K26 sits at the center of this site on human myosin phosphatase Rho-interacting protein (MPRIP). It is a loop lysine, close in sequence to three arginines, and both chains of our starting antibody Fv reach it.

The target is: KPIYGGWLLLAPDGTDFDNPVHRSRKWQRRFFILYEHGLLRYALDEMPTTLPQGTINMNQCTDVVDGEGRTGQKFSLCILTPEKEHFIRAETKEIVSGWLEMLMVYPR

The starting Fv is: VH: EVQLVESGGGLVQPGRSLRLSCAASGFTFSSYAMHWVRQAPGKGLEWVSTISGSGYETYYADSVEGRFTISRDNAKNSLYLQMNSLRAEDTAVYYCAKDYPYEEGYFDSWGQGTLVTVSS VL: DIQMTQSPSSLSASVGDRVTITCRASESIWSWLAWYQQKPGKAPKLLIYAASTLQSGVPSRFSGSGSGTDFTLTISSLQPEDVATYYCQQYSYMPLTFGQGTKVEIK

Predicted structure:
């Protein structure tokens, strides 16, 4: 059951913000859906039936932190999991704050 | 039947300004990033500028940053390029281009272009 | 900025020939590459995106391959209507950049 959703910008897989060339990588606009049991899925459009580009298991999330220091971008968050770091950003402070509120319940 | 129709091109002197328009139809305009791409006579394609569907994010090629402003009016299904401080090297056909599926950075539909000539 | 270098800059071939155009990126762009066809006096037309995915309505004689830095557009059997200039374009990095173009003609 979806409980939250919206468009966000996602740093592509393999982006290393310590590599200066990677700081100009184009972020990917994806529609994110958070499901009630902690699956965070993203896809090319807002249709729930669209094949997802990827997922983040928020039940394995260890932290959600401000991303600006790592990414150089305002309104960005870093979602930490044991396997990788995921970087998202929003167009406005209001959007990112809403997402932070929804995602902060998961870290252990 | 996506349609993109550019207008506003013409002959202008260096240092002057010109505003290009692109009328869009056949898709939900506000959902799509839009782009300007130009082509100097006999030369290749050069990306000029991008605006997000919401209009909140804009991007410019270094050669035009500070001189050109991309904007959109989603109520009128229209994209604009305000070109200030024009130079001879800005002479080109200017294309309006639509992103796909929404903001990936490649262009699935193009207008036919409008010619801008900057010459004394 | 990511430089996109196409080769050859022009070619002539006979109807029915297999034509190969290459595109090299100055840094890895993964698979985020598009190919366009532009006929004289006309706007460009998207042929391929994501390096190898054929756009709807494009004849199956067109194909794309490659990832990372080296990419190829292939026309399996050149037709008279394929006379055009072909451009690659990366969309992995801002600014978006195009190759210089490859002009294809019929002998």

Antibody residues carry H: or L: for the heavy or light chain, numbered sequentially along each, while target residues have no prefix. Every structure and binding effect here is computed, with nothing measured. Each round makes one mutation in the parent sequence, the best design so far.

H:E104 forms a salt bridge with R30 and a backbone hydrogen bond to K26. Does H:E104Q send predicted binding up, down, or nowhere? Far down. The variant cannot be placed on the target with confidence, so its contacts are unknown. Glutamine keeps roughly the same shape without the charge, which suggests that the pairing with R30 matters greatly.

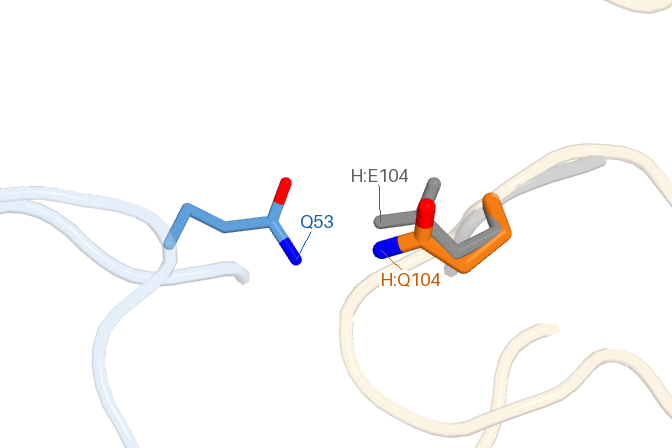
H:E104Q, with the old binder laid onto the new pose, shows the old side chain in gray, the new one in orange and target Q53 in blue. Only one of the repeated predictions is pictured each time, with dashes for its possible hydrogen bonds; the discussion ignores those that don't recur across predictions.

L:W32 only grazes Q28. Is L:W32F expected to engage the target more strongly? No, less strongly. Phenylalanine makes no lasting contact with the target, perhaps because its smaller ring falls short.

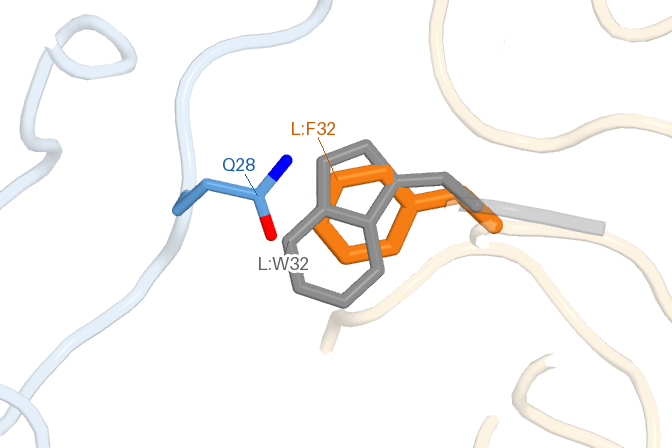
L:W32F is shown with target Q28.

Before L:W32Q goes on an order sheet, is replacing that same lightly touching tryptophan predicted to hurt binding? No, it helps, and L:Q32 enters the parent sequence. Glutamine also just brushes Q28, so the contacts don't explain the gain. A flexible polar side chain may suit this edge better than either ring.

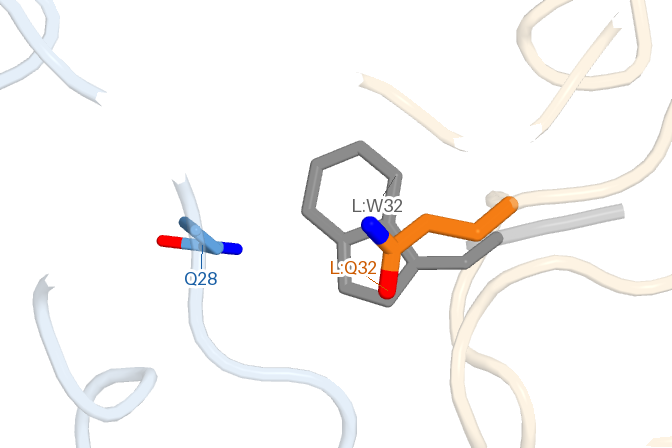
L:W32Q is shown with target Q28.

L:M94 rests against K26, and its backbone hydrogen-bonds to that of S24. Where does L:M94F stand against the parent sequence in modelled binding? Behind it. Phenylalanine keeps both contacts, but among other shifts, L:Y93 comes away from S24. The ring may unsettle its neighbor.

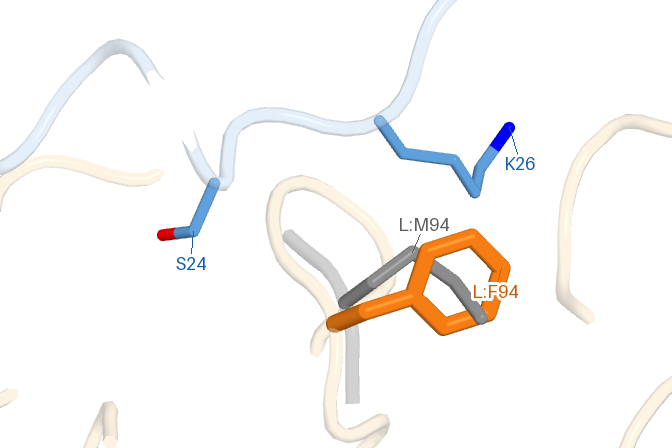
L:M94F appears beside target S24 and K26.

Up, down, or flat: what happens to computed binding when L:M94S shortens the methionine lying against K26? Down. Serine keeps the backbone bond to S24 but gives up K26, which L:L96 now touches. H:E103 also loses its bond to K26 and its salt bridge with R29. Serine is probably too small to support the lysine.

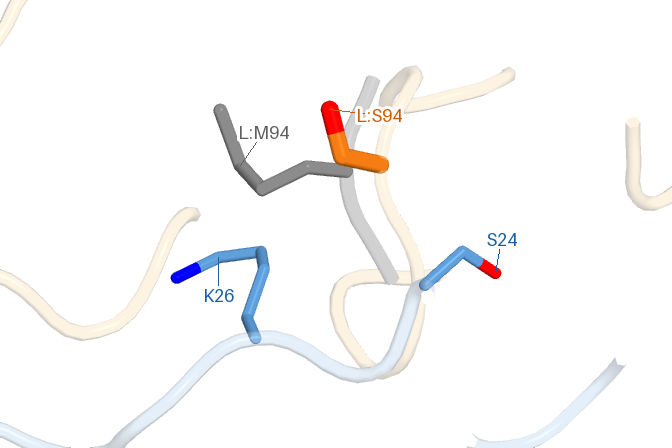
L:M94S appears beside target S24 and K26.

H:P101 leans on L44. Will H:P101V give a stronger predicted grip? No, a weaker one. Valine still meets L44, so the cost may lie in the loop itself, where proline's ring restricts the backbone of CDR-H3.

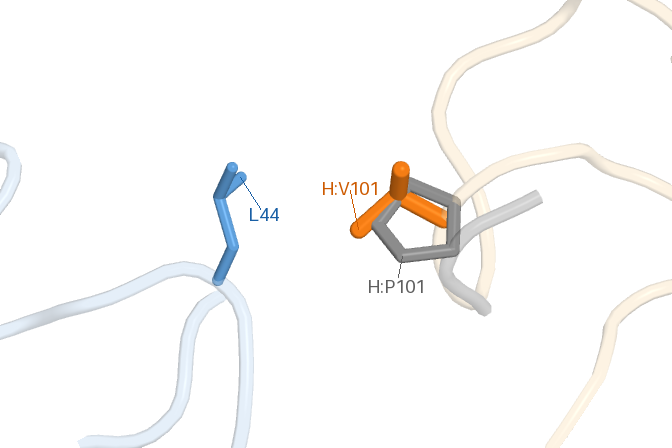
H:P101V is drawn with target L44.

L:M94W puts the largest side chain where methionine meets S24 and K26. Does modelled binding suffer? No, it improves, and L:W94 is carried forward. Both contacts persist, and L:Y93 gains a hydrogen bond to R25, although H:E103 loses its backbone bond to K26. The broad indole may cover the lysine and position L:Y93 in a way that phenylalanine and serine cannot.

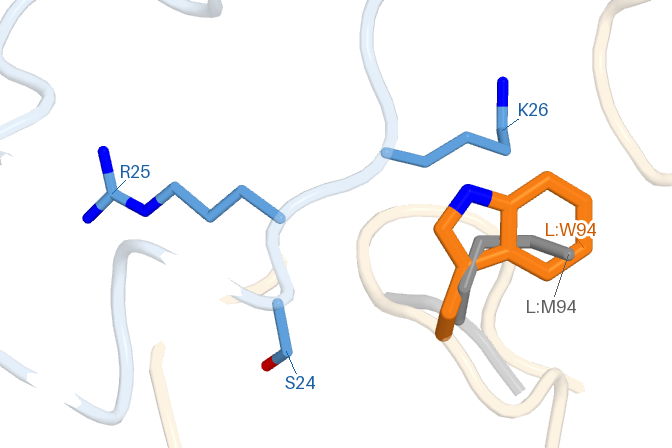
L:M94W is drawn with target S24, R25 and K26.

H:Y56 lies across E91 and T92. How does H:Y56K compare with the parent sequence in predicted binding? It falls behind. Lysine only skims those two residues and forms no salt bridge with E91. An opposite charge nearby seems a poor substitute for the ring's packing.

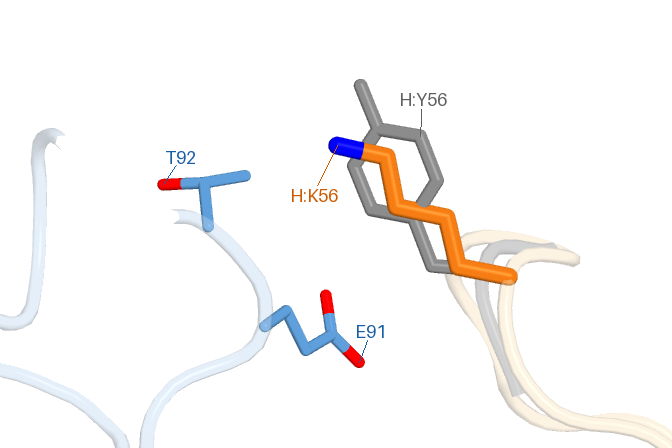
H:Y56K is shown with target E91 and T92.

L:S92 shares a backbone-to-backbone hydrogen bond with K26. With L:S92E, is computed binding up, down, or flat? Flat, so serine stays. Glutamate keeps that bond and adds a salt bridge with R25, but L:Y93 loses its hydrogen bond to R25 and H:Y56 leaves T92. The changes plausibly cancel.

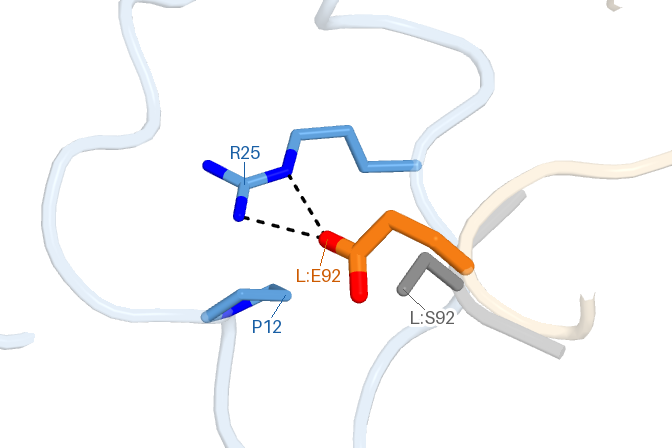
L:S92E appears with target P12 and R25.

Should we expect L:S92N, at the same backbone link to K26, to hold the target more strongly? No, about as strongly, and the parent sequence is unchanged. Asparagine keeps the link and hydrogen-bonds to R25, while H:E103 regains its bond to K26. The same L:Y93 and H:Y56 contacts disappear, so this looks like another even trade.

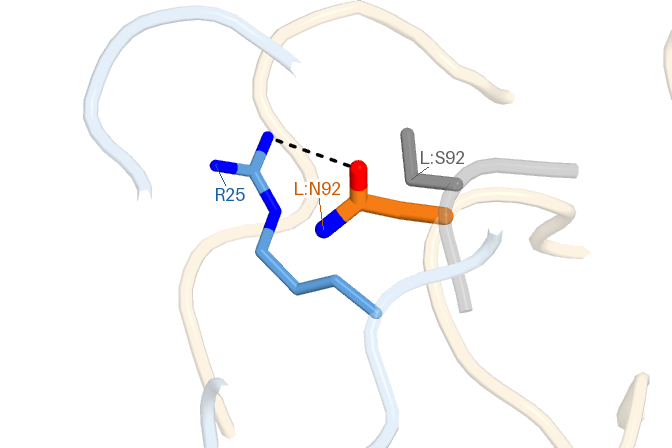
L:S92N appears with target R25.

Would L:S92D, swapping the serine bonded to K26 for aspartate, harm predicted binding? No, it helps slightly, and L:D92 joins the parent sequence. The backbone link remains, and L:Y93 again loses its bond to R25. Of the three replacements, only aspartate both forms a salt bridge with R25 and restores the bond from H:E103 to K26, which may account for its small edge.

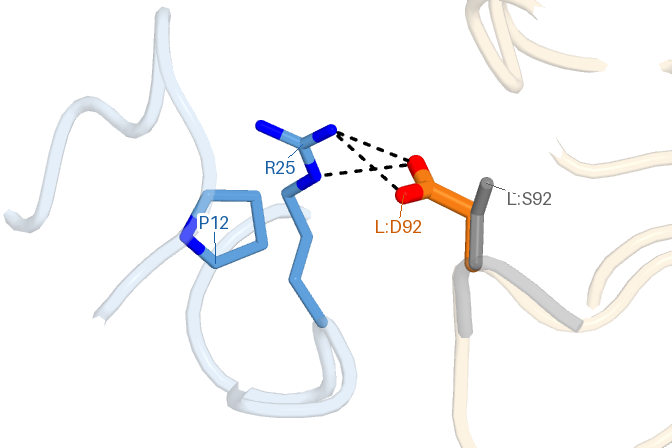
L:S92D appears with target P12 and R25.

L:W30 presses against R25. Where does L:W30D place in modelled binding? Level with the parent sequence, which keeps its tryptophan. Aspartate replaces the packing with a salt bridge to R25, and a few heavy-chain contacts shift. Arginine can partner either a ring or a carboxylate, and here they seem worth about the same.

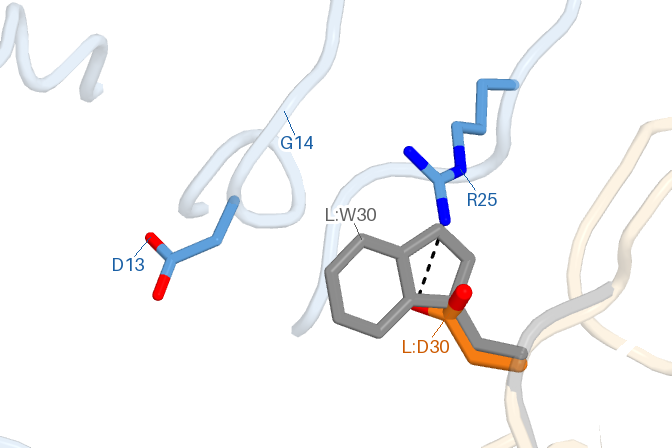
L:W30D is drawn with target D13, G14 and R25.

H:G105 makes only glancing contact with K26. Which way does H:G105Q move predicted binding, if at all? Sharply down. Glutamine lies against K26 and hydrogen-bonds to it, but CDR-H3 rearranges its contacts: H:P101 cedes L44 to H:Y102, and H:E103 trades its bond to K26 for one to the backbone of R29. The loop probably needs glycine's small size or backbone freedom more than it needs another contact.

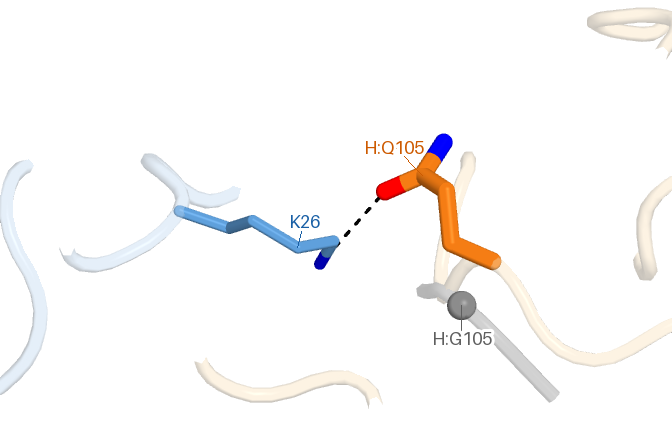
H:G105Q is shown with target K26.

L:W94 covers K26 and bonds to the backbone of S24. Will L:W94H tighten computed binding? No, it weakens it. Histidine makes the same contacts, so these alone don't explain the drop. Its smaller, more polar ring may offer the lysine less surface.

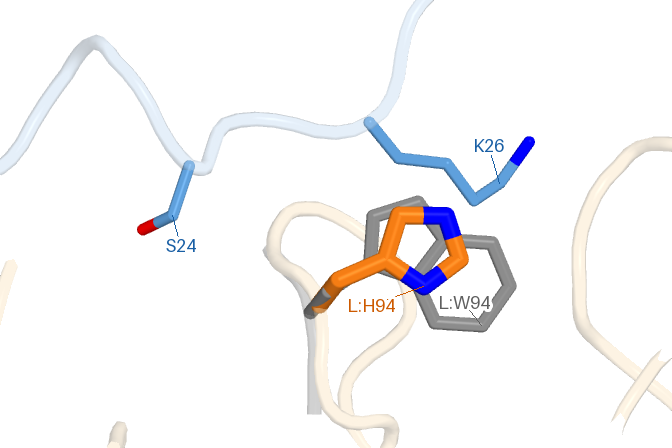
L:W94H is shown with target S24 and K26.

The best design of the series carries L:W32Q, L:S92D and L:M94W. It is predicted to bind far better than the start, and its interface is modelled with confidence.

Its sequence is: VH: EVQLVESGGGLVQPGRSLRLSCAASGFTFSSYAMHWVRQAPGKGLEWVSTISGSGYETYYADSVEGRFTISRDNAKNSLYLQMNSLRAEDTAVYYCAKDYPYEEGYFDSWGQGTLVTVSS VL: DIQMTQSPSSLSASVGDRVTITCRASESIWSQLAWYQQKPGKAPKLLIYAASTLQSGVPSRFSGSGSGTDFTLTISSLQPEDVATYYCQQYDYWPLTFGQGTKVEIK

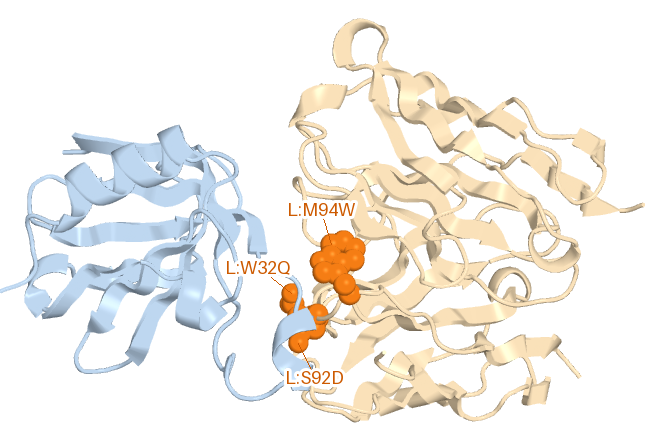
The whole final complex shows the target in pale blue and the binder in pale orange, with side chains that differ from the start as orange spheres.

For this target, the predictions favor acidic side chains facing the arginines: H:E104 at R30 and, for a slight gain, L:D92 at R25. H:E103 and H:E57 pair with R29 and R89 too, though neither is varied here. Around K26, they favor backbone hydrogen bonds from both CDR3 loops and a tryptophan at L:94, where methionine, phenylalanine, serine and histidine all fare less well. They also prefer tyrosine to lysine at H:56 and glutamine to either ring tried at L:32, while L:30 accepts tryptophan or aspartate.

The changes they penalize most lie in CDR-H3, so avoid neutralizing H:E104 or adding bulk at H:G105, and keep the proline at H:101 as well. A new salt bridge or hydrogen bond is no guarantee of better predicted binding, and each should be weighed against the contacts it displaces.